# Designing a minibinder for a winged helix DNA-binding protein

The target is a winged helix DNA-binding protein from Alphaproteobacteria.

Target sequence: MDETTSRPKRALVPDTKAALEDIRQTLSQLVGYHLRRASVYDMNGAVAALEAVDARPITMSVLVSIVEQPGRTSADICRILAIKRANIVGLLQALESRGLFTRRDDPADQRLQRLYPTPEGIEAARHWLSLVQAHEDRILARLSAGERAELRRLLALVWADERTEDG

Starting binder: SQREIMERMVRIAQELLALGVEDDDELDERRKELVIEAEAAVAEFTKSPLTAAEREFKRAFAKFREARHLGSEESMAEVLEELEALL

In silico complex, binder last:
Amino acid sequence: MDETTSRPKRALVPDTKAALEDIRQTLSQLVGYHLRRASVYDMNGAVAALEAVDARPITMSVLVSIVEQPGRTSADICRILAIKRANIVGLLQALESRGLFTRRDDPADQRLQRLYPTPEGIEAARHWLSLVQAHEDRILARLSAGERAELRRLLALVWADERTEDG
Amino acid sequence: SQREIMERMVRIAQELLALGVEDDDELDERRKELVIEAEAAVAEFTKSPLTAAEREFKRAFAKFREARHLGSEESMAEVLEELEALL
Repeated sequence: MDETTSRPKRALVPDTKAALEDIRQTLSQLVGYHLRRASVYDMNGAVAALEAVDARPITMSVLVSIVEQPGRTSADICRILAIKRANIVGLLQALESRGLFTRRDDPADQRLQRLYPTPEGIEAARHWLSLVQAHEDRILARLSAGERAELRRLLALVWADERTEDG
Repeated sequence: SQREIMERMVRIAQELLALGVEDDDELDERRKELVIEAEAAVAEFTKSPLTAAEREFKRAFAKFREARHLGSEESMAEVLEELEALL
């Protein structure tokens, strides 16, 4: 297969050739093409990075949300992380069964439960974040610190309904 | 048995893919049940040390669940094929 051979000429209708070339150039210019490919690359690596601590990226995000501001409700977390109410109960049960947070009844409304991290939960959040940060350093190695900060800013502008004032 | 737990995990993934990811209040109760069952199945699966093959299966299941949270039915379908092949 490495031998140089003369290939038969393949005649394409001129309009077809122009259309094919235009399509090839347009695909690689779509930001969405790159977003889809990058998201799979990131997701697979983040899942692998958290395997050793028996966690997933979304489970880590829920725990970090609890640690960031103790006293959040499950509704708060769903809003912050854009998680459907149907999906949060199992995530919380998994974290709670590992002793990473506790629930307390709201003094003003006994139906409302607020979530507080345990010391183990705080340590787990710190450790899990460090694993994901290491993963990000590996996949973003070709980007400078400034380029990473700009990428983060631009991506947030695309998806966020309102600005997040997270320092 | 571990095999029975793996078969249950595949059935959960199959049903979650069939329910899809589009907003639908009528489907949300079944989705909630399945998400809870998925967490329970993983917890049961990991009570004992896993073989290399079982670790590979667990990782694939984690990829399926993460693809679901990202809303990618295409990725869910691809990972489900991986899960079924590992079973």

None of these binders has been made or tested, so every structure and binding effect here is a prediction.

## Contacts on binder helices 2 and 3

Q: Trial 1 makes the replacements E66L and A67G. Binder Glu66 touches target Met43, Val47, Pro57 and Ile58, salt-bridges Arg56 and hydrogen-bonds to the Ile58 backbone, while binder Ala67 rests on Met43. Is this version predicted to bind better than the starting design?

A: No, it is a poorer binder, with no reliable modelled placement. Leucine cannot make glutamate's polar bonds, and glycine may loosen the helix.

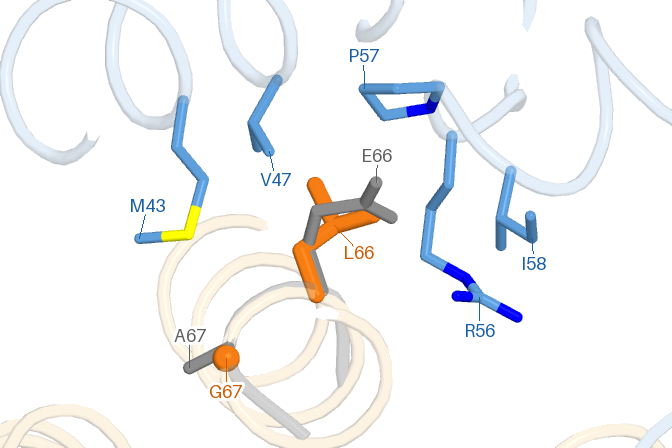
E66L and A67G overlaid on the earlier pose near target Met43, Arg56 and Ile58, with old side chains gray, new ones orange and target residues blue. Throughout, dashed lines are the polar contacts of just the one model drawn; some don't hold up in repeat predictions, and the text doesn't count them.

Q: Trial 2 is K32F, where binder Lys32 lies against target Ala86 and Val89. True or false: predicted binding weakens.

A: True, and the binder's position becomes uncertain. A rigid ring may fit this patch less well than a flexible chain.

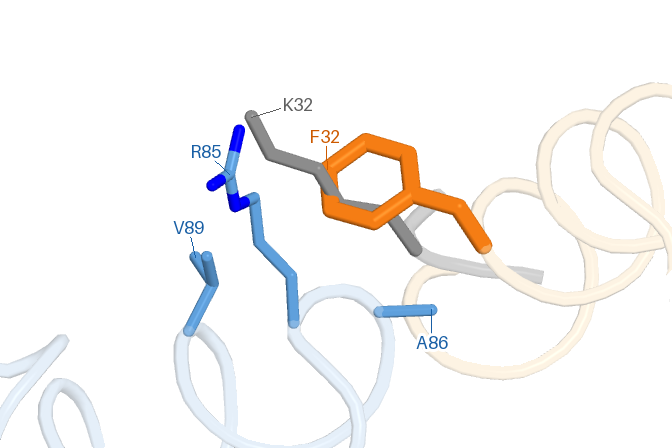
K32F beside target Arg85, Ala86 and Val89.

Q: Trial 3 pairs K32I, at that Ala86 and Val89 patch, with E66Q, at the binder's salt bridge to target Arg56. Would this be a step backward?

A: Yes, predicted binding worsens, and no clear docking emerges. Lost charge at 66 or branching at 32 could be responsible.

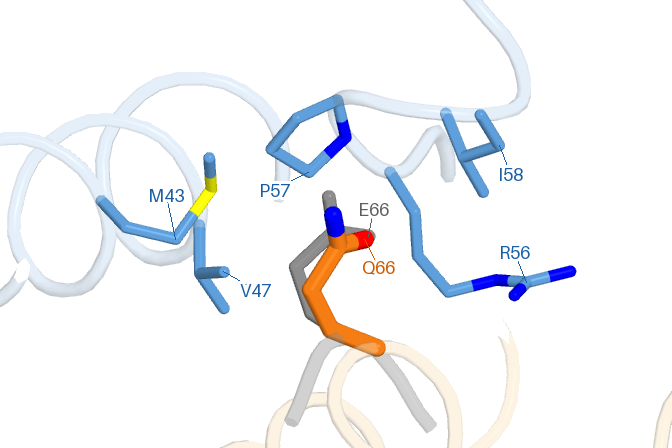
E66Q among target Met43, Val47, Arg56 and Ile58.

Q: Trial 4 introduces K32E at the same patch and S75L on binder helix 4, where Ser75 grazes target Val40. Is binding predicted to drop?

A: No, it is predicted to rise, and both replacements carry forward. Binder Glu32 keeps lysine's contacts, Leu75 settles against target Val40, and binder Glu78 gains a salt bridge to target Arg36. The added hydrophobic contact may help, as may a negative charge near target Lys84 and Arg85.

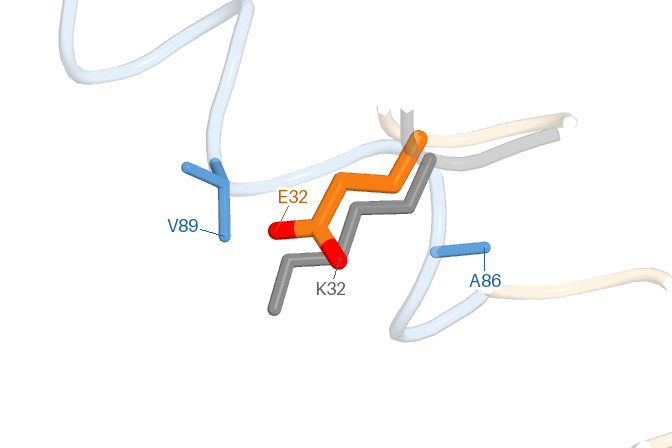
K32E beside target Ala86 and Val89.

Q: Trial 5 makes A67M and R68T. Binder Ala67 now only brushes target Met43, and Arg68 hydrogen-bonds to target Asn87. Does this outperform the best design so far?

A: No, it is predicted to bind far more poorly, without a dependable pose. Threonine is probably too short to reach Asn87, and methionine may crowd the interface.

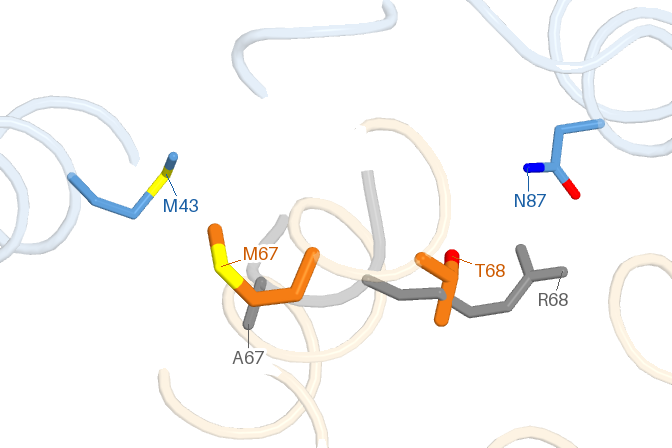
R68T and A67M near target Met43 and Asn87.

Q: Trial 6 is I36Y, where binder Ile36 leans on target Gln93. True or false: the variant is expected to bind less tightly.

A: True. Tyr36 keeps the contact and adds a hydrogen bond to Gln93, and binder Val35 meets target Asn87, so the contacts don't explain the decline.

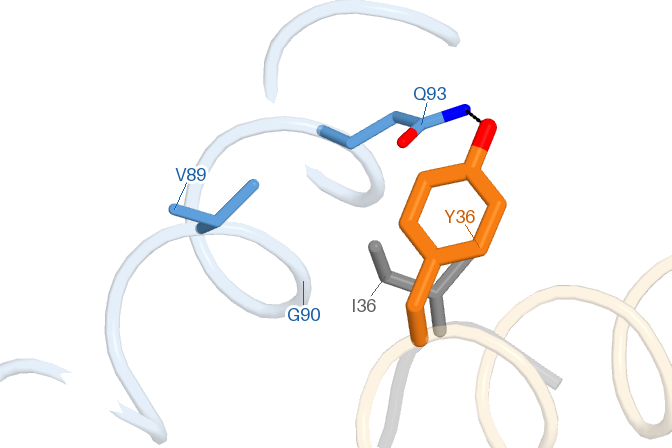
I36Y near target Val89, Gly90 and Gln93.

## Around target Asp54, Arg36 and Ala86

Q: Trial 7 combines T46N and S72D. Binder Thr46 skims target Asp54, and the loop residue Ser72 has no lasting partner. Would this set the binder back?

A: No, it is a predicted step forward, and both replacements stay. Asn46 hydrogen-bonds to Asp54, and Asp72 forms a salt bridge with target Arg36. Together these seem to outweigh losing the binder's Glu78 bridge to Arg36 and its Leu75 contact with Val40.

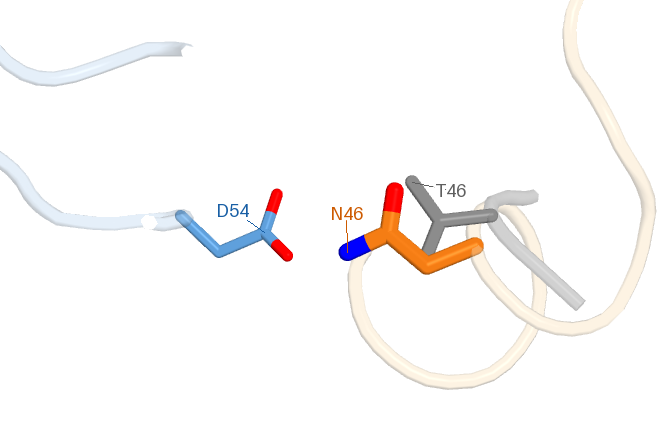
T46N beside target Asp54.

Q: Trial 8 introduces D28Y and A67E, where binder Asp28 sits on target Ala86 and Ala67 lightly touches target Met43. Is binding predicted to fall?

A: Yes, steeply, and the model cannot place the binder with confidence. Tyrosine removes a negative charge near target Arg85, while glutamate puts one beside a hydrophobic residue. Either could hurt.

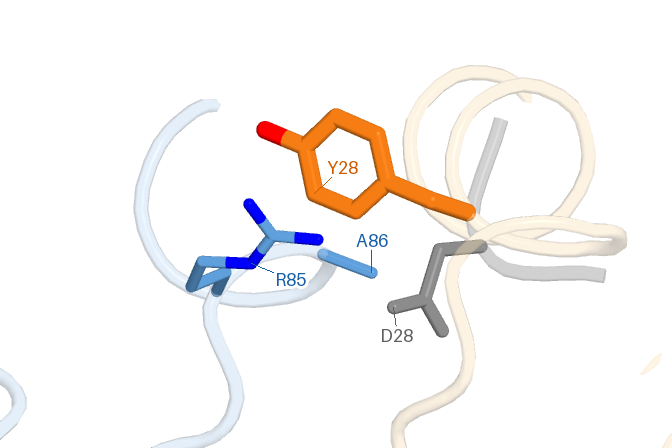
D28Y near target Arg85 and Ala86.

## The face of helix 3 and its helix 2 neighbors

Q: Trial 9 makes I36T and R59W. Binder Ile36 now rests on target Val89, while Arg59 touches target Ala48 and salt-bridges Glu51. Is this a better binder?

A: No, it is predicted to be much poorer. Thr36 only grazes the target. Trp59 covers target Val47 and Ala48 but gives up the salt bridge, and the added packing apparently cannot repay these losses.

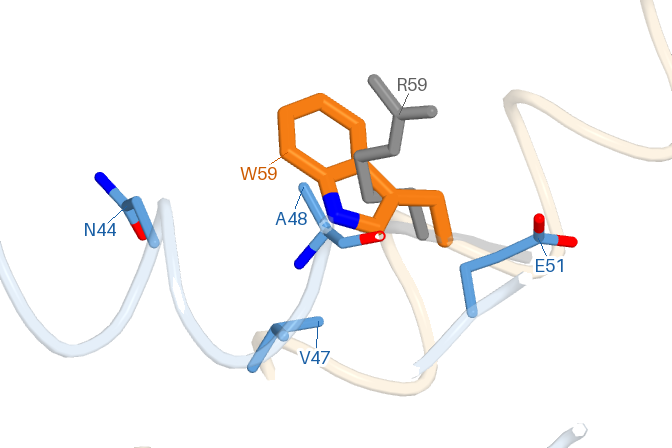
R59W near target Val47, Ala48 and Glu51.

Q: Trial 10 pairs K63W with R65W. Binder Lys63 lies on target Val47, and Arg65 presses against the like-charged target Arg56. True or false: modelled binding weakens.

A: True, by a wide margin, and no convincing complex forms. Two tryptophans may be too bulky here, even with the charge repulsion gone.

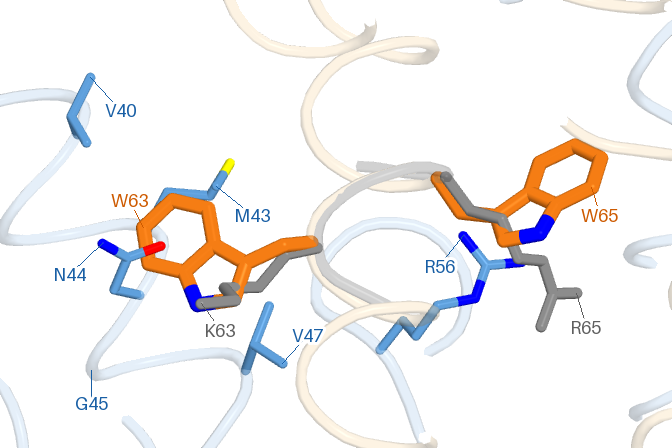
K63W and R65W overlaid on the earlier pose near target Met43, Val47 and Arg56.

Q: Trial 11 makes E39Y and E66H. Both binder glutamates salt-bridge target Arg56; Glu39 also touches target Gly90 and Ala94, and Glu66 holds the patch around Ile58. Would this be a step backward?

A: Yes, predicted binding worsens greatly, leaving the pose unresolved. Arg56 loses both acidic partners, a likely cause.

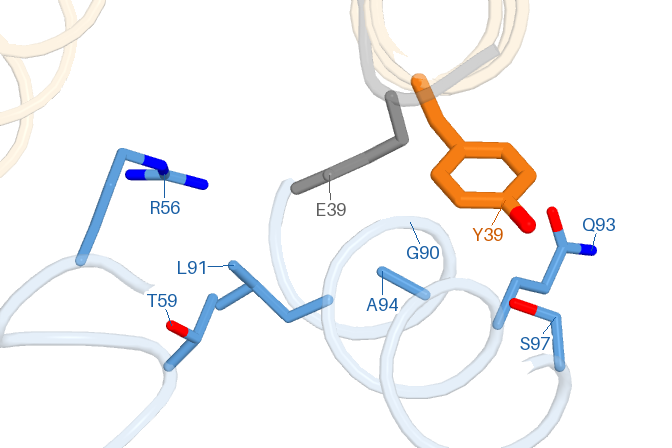
E39Y overlaid on the earlier pose near target Arg56, Gly90 and Ala94.

Q: Trial 12 introduces E66Q at that same Arg56 bridge, with E74W, where binder Glu74 just reaches target Arg36. Is binding predicted to drop?

A: Yes, sharply. Gln66 keeps the hydrogen bond to the target's Ile58 backbone but loses the salt bridge and its packing against Arg56 and Ile58. Trp74 makes only glancing contact. Charge at 66 probably matters, though both replacements remove an acid.

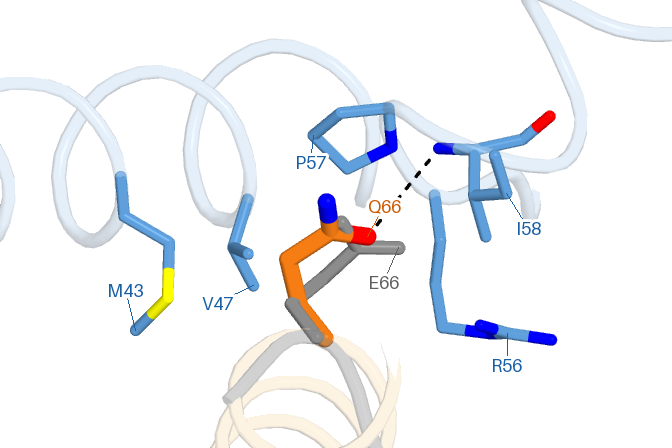
E66Q among target Val47, Arg56, Pro57 and Ile58.

Q: Trial 13 makes E32W and K63W, where binder Glu32 touches target Ala86 and Val89, and Lys63 touches Val47. Does this beat the best design so far?

A: No, it is expected to bind far worse, and its placement is unreliable. Each position has now fared badly twice with an aromatic residue, hinting at limited room, though only position 32 was tried alone.

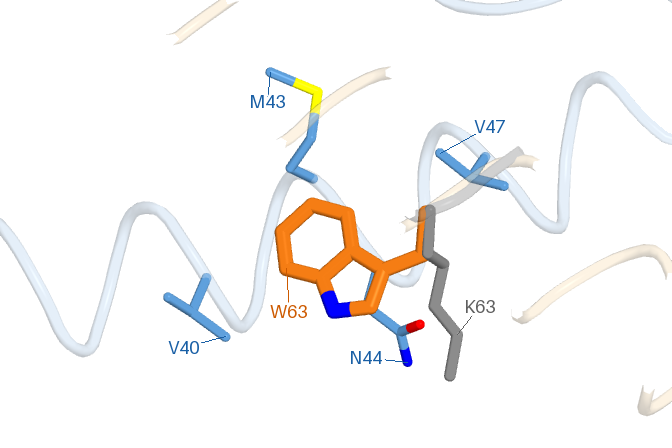
K63W near target Val40, Met43, Asn44 and Val47.

## Charges near target Lys84, Asp54 and Arg56

Q: Trial 14 combines D28M and K58R. Binder Asp28 contacts target Ala86, and Lys58 salt-bridges target Asp54. True or false: this is predicted to bind less tightly.

A: True, much less tightly. Met28 lies against target Arg85 and Ala86, and Arg58 switches to target Glu51. Target Lys84 loses its hydrogen bond to the binder's Val21 backbone and its salt bridge to Asp23, which may account for the fall.

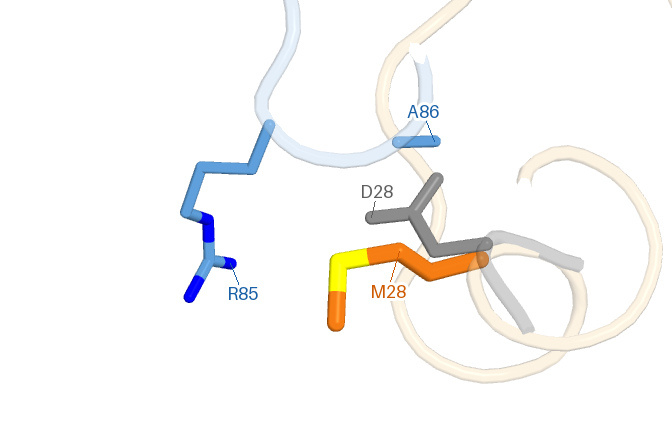
D28M beside target Arg85 and Ala86.

Q: Trial 15 is R65Q, where binder Arg65 rests against target Arg56, positive charge beside positive charge. Would this be a step backward?

A: No, it is a predicted step forward, and Gln65 is kept. Glutamine preserves the packing and adds a hydrogen bond to Arg56. This lone replacement probably helps by turning repulsion into attraction.

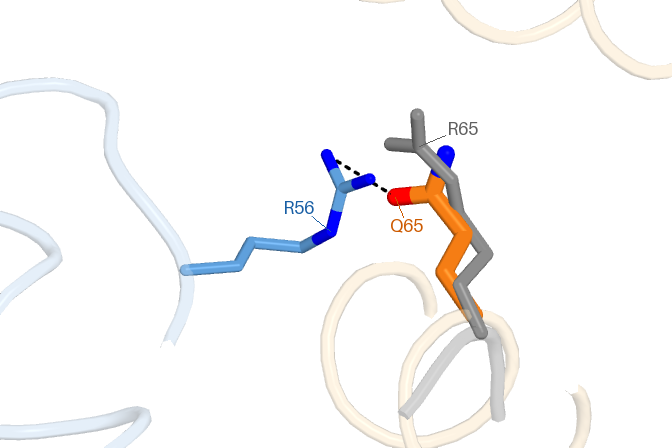
R65Q beside target Arg56.

Q: Trial 16 introduces N46R and E66D. Binder Asn46 hydrogen-bonds to target Asp54, and Glu66 bonds to both target Arg56 and the Ile58 backbone. Is binding predicted to drop?

A: Yes, a long way. Arg46 touches Asp54 without the hydrogen bond and approaches the like-charged target Arg98. The shorter Asp66 keeps the salt bridge but loses the backbone bond and its packing on target Val47, Arg56 and Ile58. Both changes plausibly contribute.

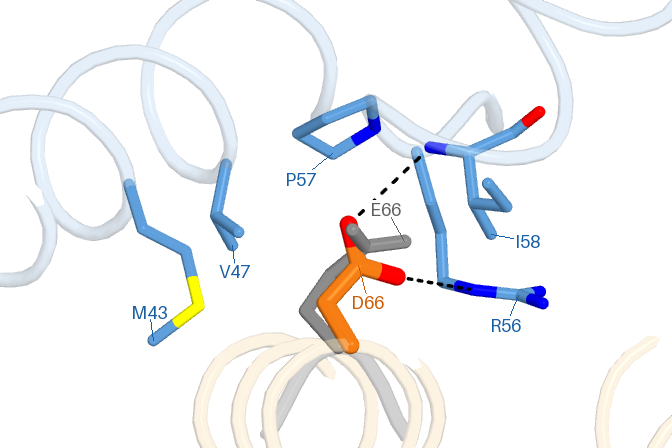
E66D among target Met43, Arg56, Pro57 and Ile58.

## What this target wants

The best design overall comes from trial 15 and carries K32E, T46N, R65Q, S72D and S75L. It is predicted to bind far better than the start, with a confidently modelled interface.

Final binder: SQREIMERMVRIAQELLALGVEDDDELDERREELVIEAEAAVAEFNKSPLTAAEREFKRAFAKFQEARHLGDEELMAEVLEELEALL

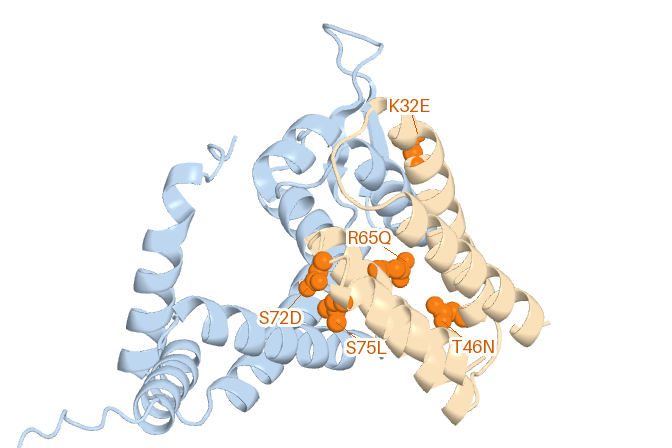
The final complex, with the target pale blue, the binder pale orange and side chains changed from the start as orange spheres.

The predictions favor surrounding target Arg56 with binder Glu39, Glu66 and a neutral Gln65. Glutamate at 66 seems to supply both charge and the reach to bond with the target's Ile58 backbone. Every variant that changed it fared worse, though each had a second replacement.

Around that center, they favor complementary polar partners: binder Asp23 for target Lys84, Asp72 for Arg36, Asn46 and Lys58 for Asp54, Arg59 for Glu51, and Arg68 for Asn87. Packing comes from binder Asp28 and Glu32 at target Ala86, Ile36 at Val89, Lys63 at Val47, His69 at Ile58, and Leu75, which ends up on Met43.

They disfavor a positive charge at binder position 65, the loss of existing salt bridges, and added aromatic bulk. Every variant that introduced an aromatic residue was predicted to bind worse, even when it made new contacts.